User: The target is a MoaF-like domain-containing protein: MNTNSTPQKPLFAGRSFRVDYDGLSAHNIYSEDGESIHYAIVAGPYAGATGEARCAWQEISEGVYAISWQEADGATVVHVDDFVRGRSMAFFTAADKAFYRMQGPLTALADPSATQR

The starting nanobody, numbered sequentially, is: EVQLVESGGGLVQPGGSLRLSCAASGFTISDYIVSWVRQAPGKGLEWIGRIDKDNDIAYNPSLKSLVTISRDNSKNTLYLQMNSLRAEDTATYYCARARQSKPSYGFGIRGFDYWGQGTTVTVSS

Predicted structure:
Amino acid sequence: MNTNSTPQKPLFAGRSFRVDYDGLSAHNIYSEDGESIHYAIVAGPYAGATGEARCAWQEISEGVYAISWQEADGATVVHVDDFVRGRSMAFFTAADKAFYRMQGPLTALADPSATQR
Amino acid sequence: EVQLVESGGGLVQPGGSLRLSCAASGFTISDYIVSWVRQAPGKGLEWIGRIDKDNDIAYNPSLKSLVTISRDNSKNTLYLQMNSLRAEDTATYYCARARQSKPSYGFGIRGFDYWGQGTTVTVSS
Repeated sequence: MNTNSTPQKPLFAGRSFRVDYDGLSAHNIYSEDGESIHYAIVAGPYAGATGEARCAWQEISEGVYAISWQEADGATVVHVDDFVRGRSMAFFTAADKAFYRMQGPLTALADPSATQR
Repeated sequence: EVQLVESGGGLVQPGGSLRLSCAASGFTISDYIVSWVRQAPGKGLEWIGRIDKDNDIAYNPSLKSLVTISRDNSKNTLYLQMNSLRAEDTATYYCARARQSKPSYGFGIRGFDYWGQGTTVTVSS
């Protein structure tokens, strides 16, 4: 018997968020099904850069998700995002194996598009 | 062998202007993304802005009206022009070279592989 209790869509599906880590800020935009991310770097050495990846997730506690993806160059990103308390931890392994741990505020993006369609 | 050396810091009065220089050696500055970063006493690092390999410049939005970044490739040197300086601009100012890799989600302050020693700016009357 499979465990059909797996959530159909994660809390973050179809929503956008800002993360603020030390020296890096990004806008993370999740697809309607929660299975892809589009991100934009808004502060840091690569400000202005964007990316897109298929992502996987697991709810590990109510409102807390592990979300992960691999970049085209092999780099890996794992988030532990607490959408209830508004905190994100991120674990990034670069393609050259350099490893970074980051944490900071996770904020739902206000819907300024309400003034634009 | 790779070095970044900042200069031009010092004491300046409020409302004044200052131009900082970052001389690069051991690499061609126009081949890399190079940033200005500052650290006020007792505070964390604050990214100011960067210039990329295509001469495109991005700034921290909170500082955009106060600073101008430029690069002179013939001198292998990056500049930071600061205007209308205030006491809260007192900091050590660093230039830092981004790793030679594709832009990636996880590169914050640790995405810089070489840093200068910094030059100190003090804004005081």

Reply: All structures and binding outcomes here are computed predictions, not measurements.

User: Binder Gly106, in CDR3, only grazes target Leu24, Phe92, Tyr100 and Met102. Would G106F strengthen the predicted grip?

Reply: No, it weakens the predicted grip, so the starting design remains the current lead. The variant cannot be placed reliably on the target. A ring may not fit here, or the loop may need glycine's flexibility.

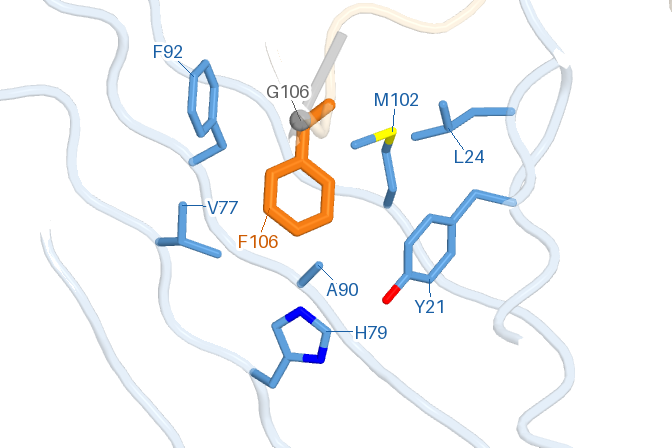
G106F near target Leu24, Phe92 and Met102, with the old residue gray, the new one orange and target residues blue. In every panel, a dashed line is a polar contact in that particular model; the text follows the consensus of the predictions, so the two can differ.

User: In CDR3, Phe107 rests against target Tyr46, Phe92, Ala94 and Tyr100, while binder Arg110 meets that same Tyr100 through packing and a backbone hydrogen bond. Is F107Y/R110H expected to enhance or reduce affinity?

Reply: It is expected to enhance affinity and becomes the current lead. Both new residues keep the old packing partners, although the backbone hydrogen bond disappears and binder Ile33 leaves target Tyr46. These contacts don't explain the gain, and neither edit can be credited alone.

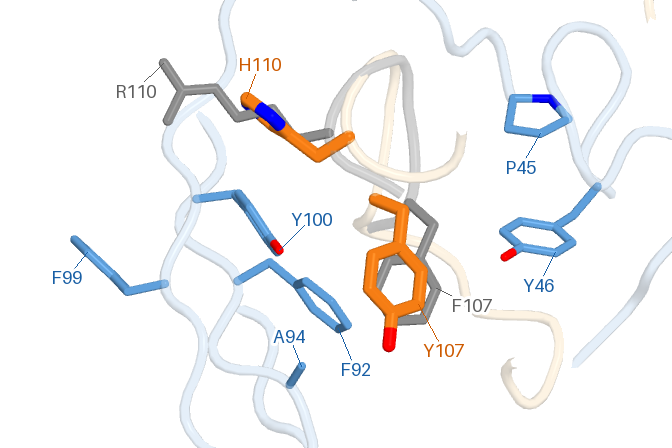
F107Y/R110H with target Tyr46, Phe92, Ala94 and Tyr100.

User: CDR3's Lys102 brushes target Ala72 and Asp73, and binder His110 lies against target Tyr100. True or false: K102R/H110V would boost predicted affinity.

Reply: False; predicted affinity goes down. Arg102 settles against target Asp73 and Val110 still contacts target Tyr100, but binder Arg99 loses its hydrogen bond to that tyrosine. This loss may outweigh the added packing.

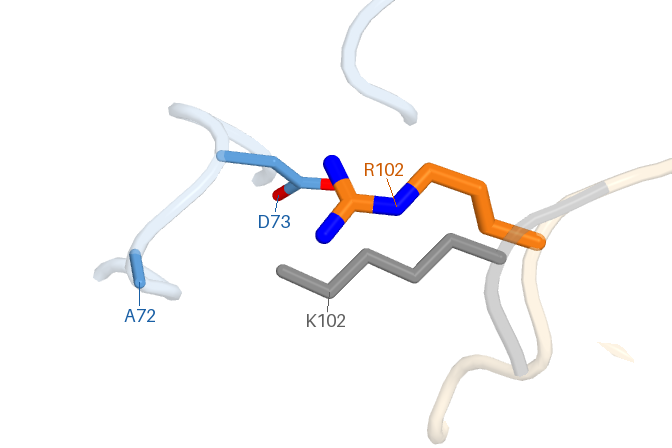
K102R with target Ala72 and Asp73.

User: Ala98, in CDR3, lightly touches target Pro45 and Tyr46. Does A98M/H110W, which also replaces the histidine against target Tyr100, make a weaker predicted binder?

Reply: Yes, it is predicted to be much weaker, with no dependable binding arrangement. Both edits add bulk, so crowding at either site is plausible.

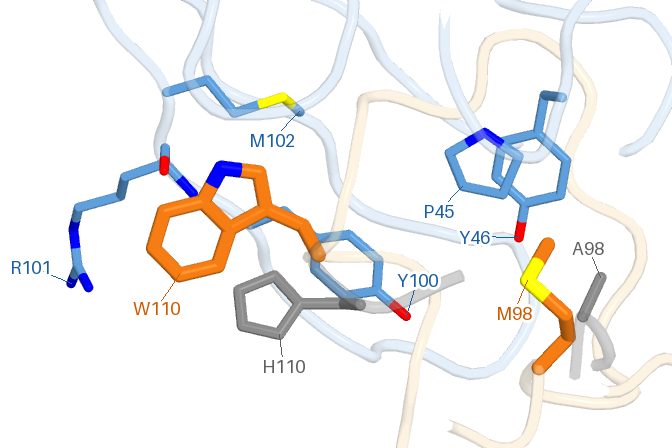
A98M/H110W with target Pro45, Tyr46, Tyr100 and Met102.

User: CDR3's Pro103 sits against target Tyr46. Is the P103V version predicted to bind better than the current lead?

Reply: Yes, it is the better predicted binder, and the edit is kept. Val103 contacts target Glu71, Asp73 and Phe92, while binder Ser101 and Ser104 now meet target Tyr46. Removing proline's backbone constraint may let the loop settle better, despite the loss of binder Arg99's salt bridge to target Asp96.

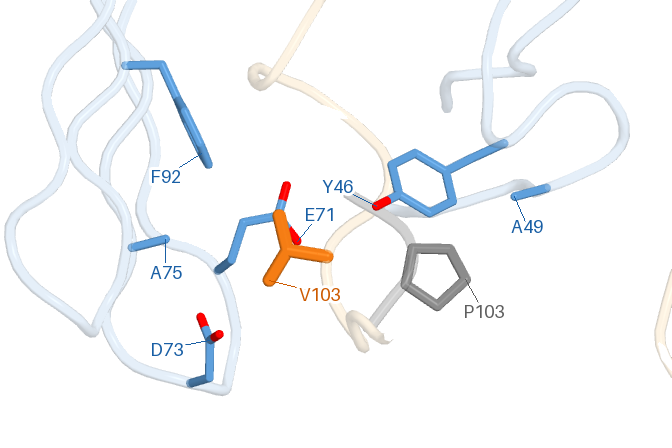
P103V with target Tyr46, Glu71, Asp73 and Phe92.

User: In CDR3, Ile109 lies along target Asp22 and Gly23, with a backbone-to-backbone hydrogen bond to the aspartate. Binder Gly106 still skims the area around target Phe92. Does G106A/I109M reduce predicted affinity?

Reply: Yes, predicted affinity drops sharply. Met109 keeps the bond but leaves target Gly23, and Ala106 meets target Tyr46. Binder Ser104 loses that tyrosine, and binder Tyr105 loses target Ile41. Even a methyl at 106 may shift the loop, though the methionine could share responsibility.

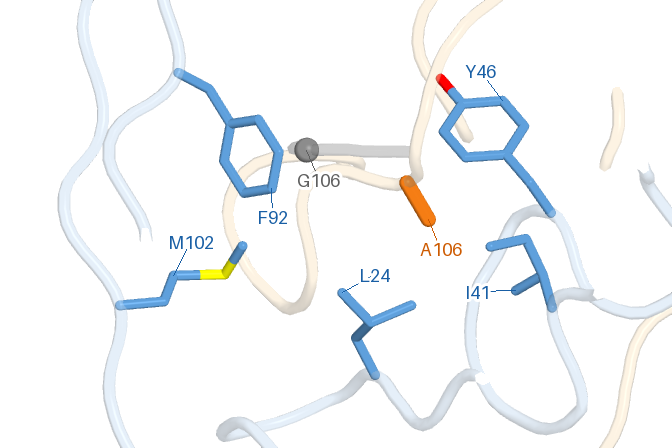
G106A with target Leu24, Ile41, Tyr46 and Phe92.

User: CDR1's Ile33 contacts target Tyr46, and binder Ile109 contacts target Asp22 and Gly23. Would I33Y/I109F strengthen the modelled grip?

Reply: Yes, it strengthens modelled binding and becomes the current lead. Both rings keep those partners, and the backbone bond at 109 survives. Binder Arg99 regains its salt bridge and binder Arg50 leans on target Ala47, while binder Ser101 and Tyr107 lose target Tyr46 and Ala94, respectively. Broad rings may cover these target loops better, but their separate contributions are unknown.

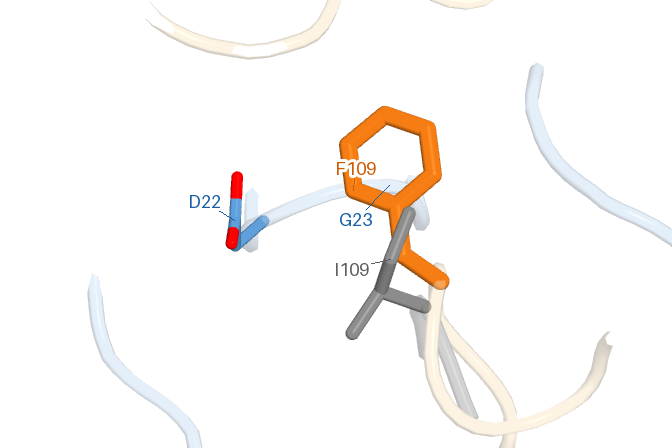
I109F with target Asp22 and Gly23.

User: Binder Ala98 now rests on target Tyr46, and binder Val103 on target Glu71 and Phe92. Is A98V/V103F expected to enhance or reduce affinity?

Reply: It is expected to reduce affinity greatly. Val98 adds contact with target Pro45, but Phe103 only grazes target Tyr39 and Asp73. Binder Tyr33 loses target Tyr46, and binder Phe109 loses its backbone bond, suggesting that the extra bulk disturbs the wider interface.

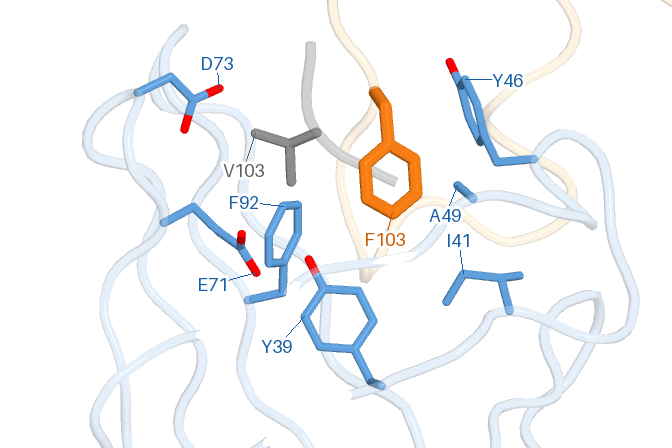
V103F with target Tyr39, Glu71, Asp73 and Phe92.

User: CDR3's Gln100 just reaches target Tyr46, where binder Ala98 packs. True or false: A98V/Q100N would boost computed affinity.

Reply: False; computed affinity falls. Val98 again contacts target Pro45 and Tyr46, while Asn100 has no stable partner. Binder Val103 trades target Glu71 and Phe92 for Tyr46, so the loop may be sitting less favorably.

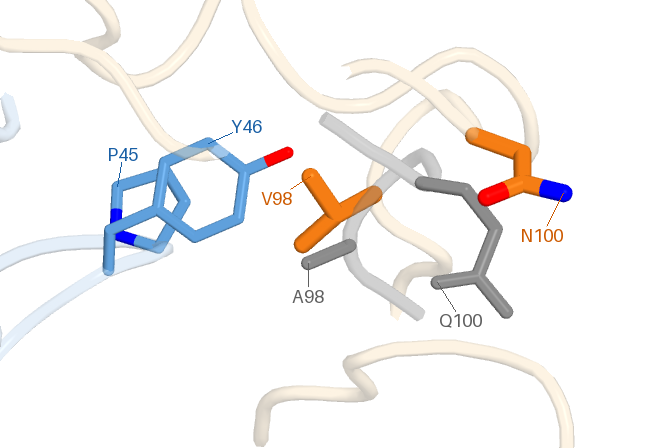
A98V/Q100N with target Pro45 and Tyr46.

User: Q100N/V103F replaces the glutamine near target Tyr46 and the valine on target Glu71 and Phe92. Does it weaken predicted binding?

Reply: Yes, predicted binding is weaker. Asn100 keeps a marginal contact with target Tyr46, while Phe103 holds target Glu71 but loses Phe92. That missing hydrophobic contact is a possible cause, though this trial cannot separate the edits.

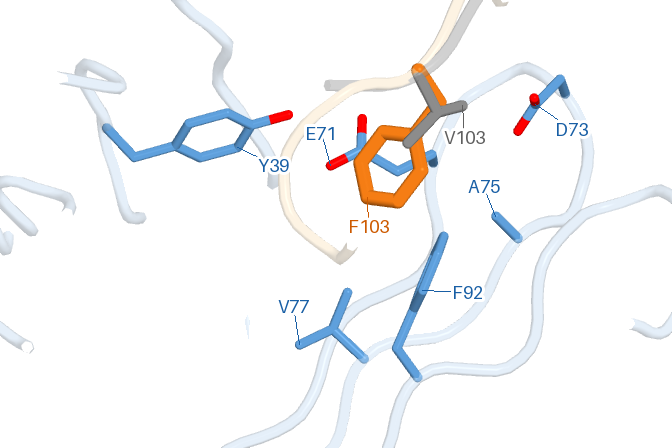
V103F with target Glu71, Asp73, Val77 and Phe92.

User: With only that valine on target Glu71 and Phe92 changed, is V103F a better predicted binder than the current lead?

Reply: No, it is a poorer predicted binder, so this edit is unfavorable by itself. Phe103 lies against target Glu71, Ala72 and Asp73, again missing Phe92. The ring seems too large to sit where valine does.

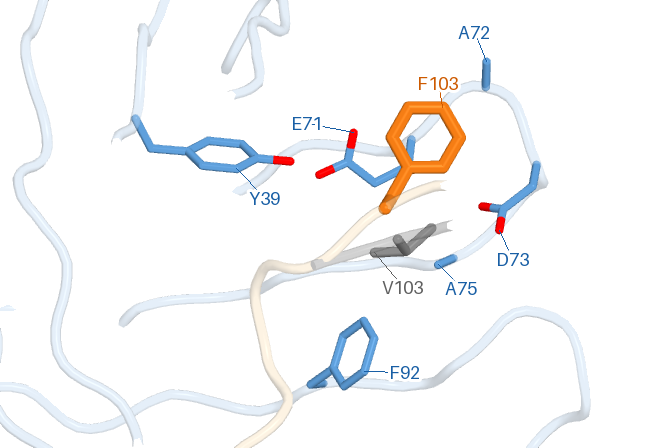
V103F with target Glu71, Ala72, Asp73 and Phe92.

User: V103I/F109Y changes the same valine and the phenylalanine along target Asp22 and Gly23. Does it reduce modelled affinity?

Reply: Yes, modelled affinity decreases. Ile103 contacts target Glu71 and Asp73 but loses Phe92. Tyr109 keeps its packing without the backbone bond to target Asp22. Either loss could matter, even though both edits are chemically conservative.

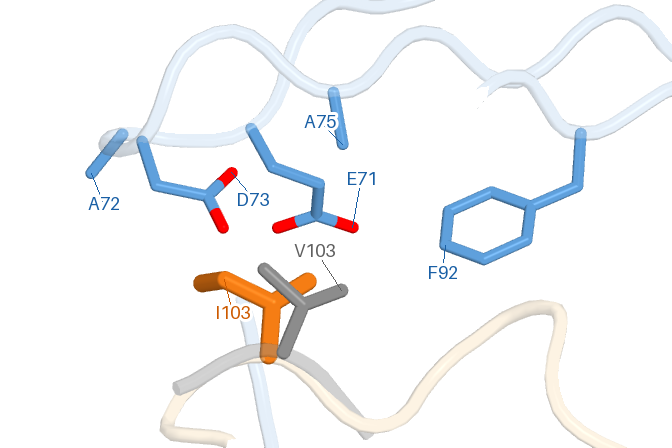
V103I with target Glu71, Asp73 and Phe92.

User: CDR3's Ser104 touches target Tyr46, and binder Phe109 covers target Asp22 and Gly23. Would S104Y/F109A strengthen the predicted grip?

Reply: No, the predicted grip is far weaker. Tyr104 reaches target Tyr46 and Ala49, but Ala109 scarcely meets the target and loses the backbone bond. A large side chain at 109 may help hold the two backbones together, although the tyrosine could also be costly.

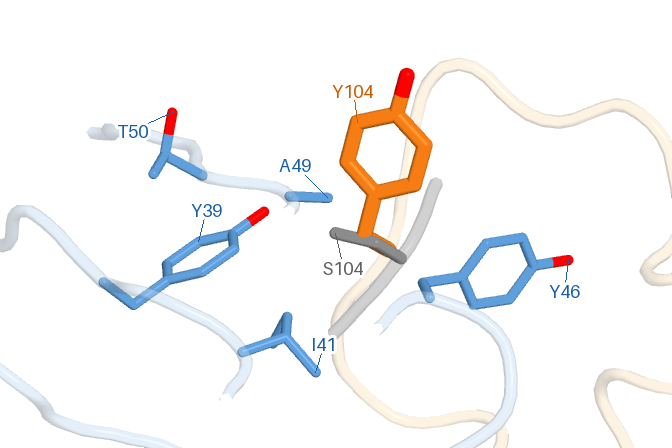
S104Y with target Tyr46 and Ala49.

User: CDR2's Tyr59 has no consistent target contact, while binder Ser104 sits on target Tyr46. Is Y59H/S104D expected to enhance or reduce affinity?

Reply: A large reduction is expected. His59 also lacks a partner. Asp104 contacts target Phe92 but lies near target Asp73, where the two negative charges probably repel. Binder Phe109 also loses its backbone bond, and binder Ala58 leaves target Ala47, so an indirect effect from neighboring His59 remains possible.

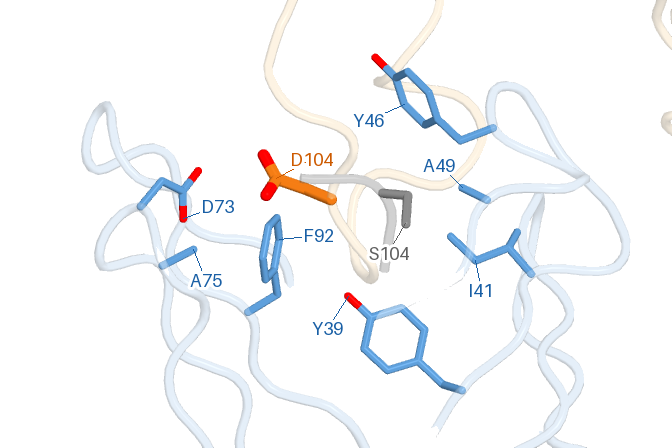
S104D with target Tyr46, Asp73 and Phe92.

User: CDR1's Ser35 skims target Gly44 and Pro45, and binder Gln100 brushes target Tyr46. True or false: S35L/Q100D would boost predicted affinity.

Reply: False; predicted affinity falls steeply. Leu35 presses on target Pro45, and Asp100 makes no lasting contact. Some new packing appears elsewhere, but the binder's framework Trp47 loses its hydrogen bond to target Gly44, while binder Arg50 and Ala98 leave target Ala47 and Tyr46, respectively. Leucine may crowd this target loop, and the added charge could also hurt.

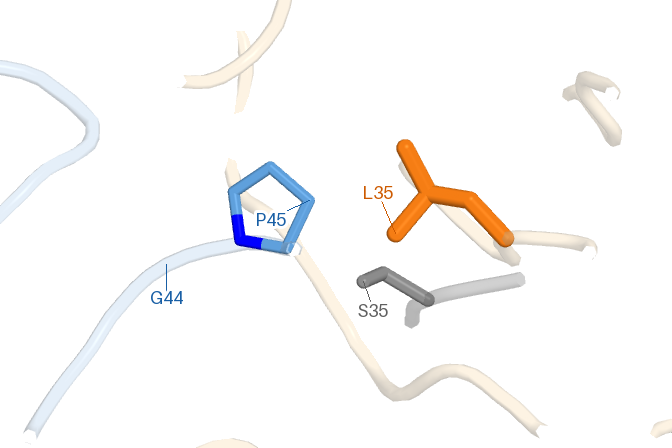
S35L with target Gly44 and Pro45.

User: CDR3's Arg99 forms a salt bridge with target Asp96 and hydrogen bonds with target Tyr46 and Tyr100. Binder Val103 contacts target Glu71 and Phe92. Does R99F/V103K weaken computed binding?

Reply: Yes, computed binding is much weaker, and no reliable complex emerges. Phenylalanine cannot replace arginine's polar side-chain interactions, and lysine puts a long, charged chain where a compact one sits. Either could be responsible.

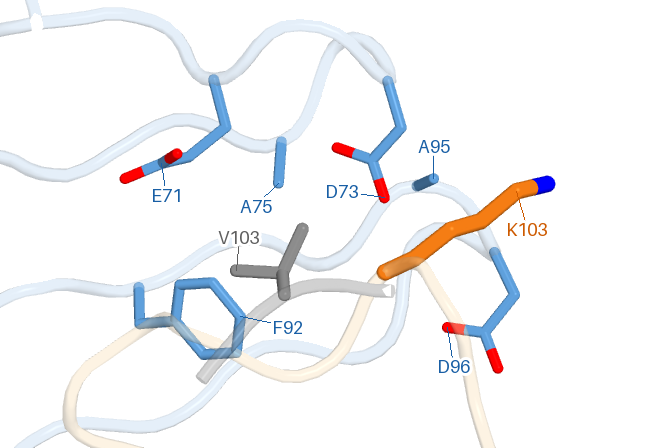
V103K, laid onto the current lead's pose, with target Glu71, Asp73 and Phe92.

User: Binder Val103 rests on target Glu71 and Phe92, while binder Gly106 grazes target Leu24, Phe92 and Met102. Is V103G/G106A predicted to bind better than the current lead?

Reply: No, it is predicted to bind more poorly. Ala106 gains packing against target Phe92, but Gly103 has no stable contact, and binder Ser101 replaces Ser104 against target Tyr46. The added methyl apparently cannot compensate for losing valine, and may itself strain the loop.

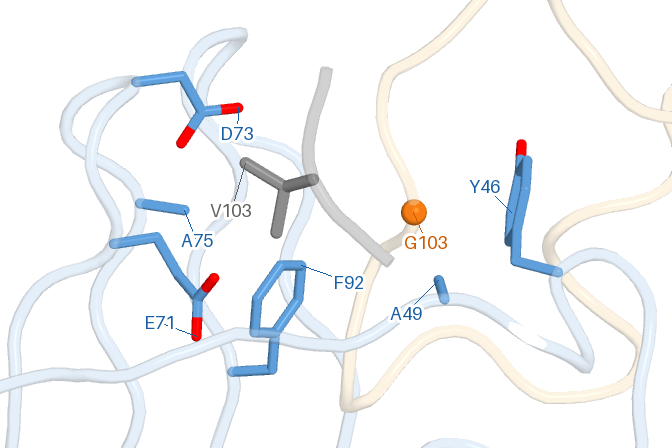
V103G with target Tyr46, Glu71 and Phe92.

User: CDR3's Ser101 makes only glancing contact with target Tyr46. Does S101K reduce predicted affinity?

Reply: Yes, predicted affinity decreases. Lys101 finds no consistent partner. The backbone hydrogen bond to target Tyr46 passes from binder Arg99 to Gln100, and binder Val103 trades target Glu71 for Tyr46 and Ala49. This suggests that a residue with little direct contact can still position the loop.

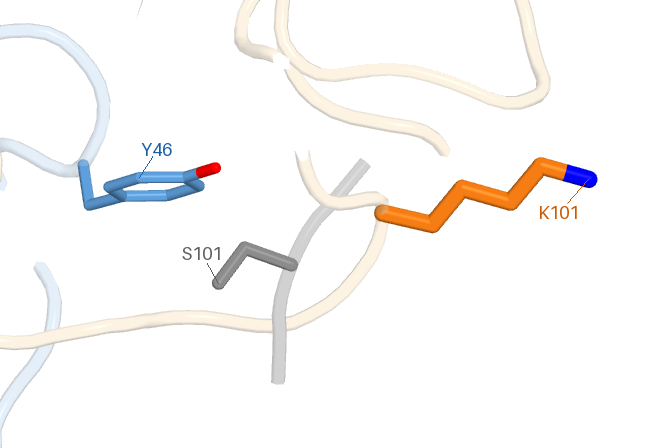
S101K with target Tyr46.

User: Which design is best overall?

Reply: The one carrying I33Y/P103V/F107Y/I109F/R110H. It is predicted to bind far better than the start, with moderate confidence in its interface.

Its sequence is: EVQLVESGGGLVQPGGSLRLSCAASGFTISDYYVSWVRQAPGKGLEWIGRIDKDNDIAYNPSLKSLVTISRDNSKNTLYLQMNSLRAEDTATYYCARARQSKVSYGYGFHGFDYWGQGTTVTVSS

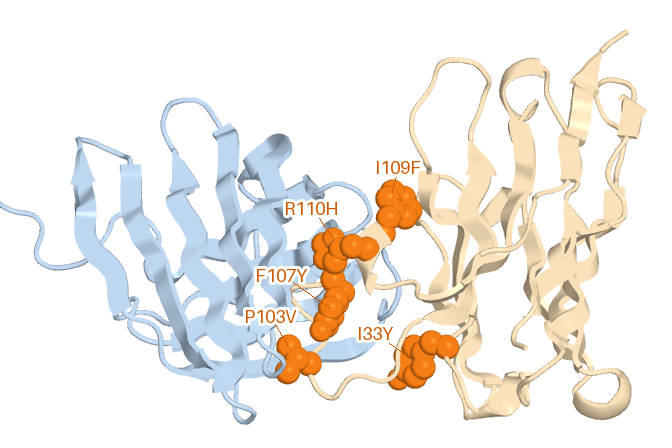
The final complex, with the target pale blue, the binder pale orange and side chains differing from the start as orange spheres.

User: What does this target want from a binder?

Reply: The predictions favor an aromatic-rich CDR3 against the target's strands. Binder Tyr105, never edited, nestles among target Tyr39, Ile41, Trp69 and Val77 and hydrogen-bonds to target Asn28 and His79. Binder Tyr107 spans target Tyr46, Phe92 and Tyr100, and binder His110 meets target Tyr100 and Met102. Binder Arg99 supplies a positive partner for target Asp96.

The target's loop from Gly44 to Ala47 is held by binder Tyr33, Trp47, Arg50 and Phe112, among others, while binder Phe109 combines packing with a backbone bond at target Asp22. The edits at 33 and 109, like those at 107 and 110, are supported only as a pair.

Between these anchors, the predictions favor small binder residues: most clearly valine at 103, reaching target Phe92, along with glycine at 106 and serine at 101. Paired edits more tentatively support alanine at 98 and serine at 35 and 104. The predictions disfavor extra bulk at these small positions, a negative charge near target Asp73, and edits that cost position 109 its backbone bond.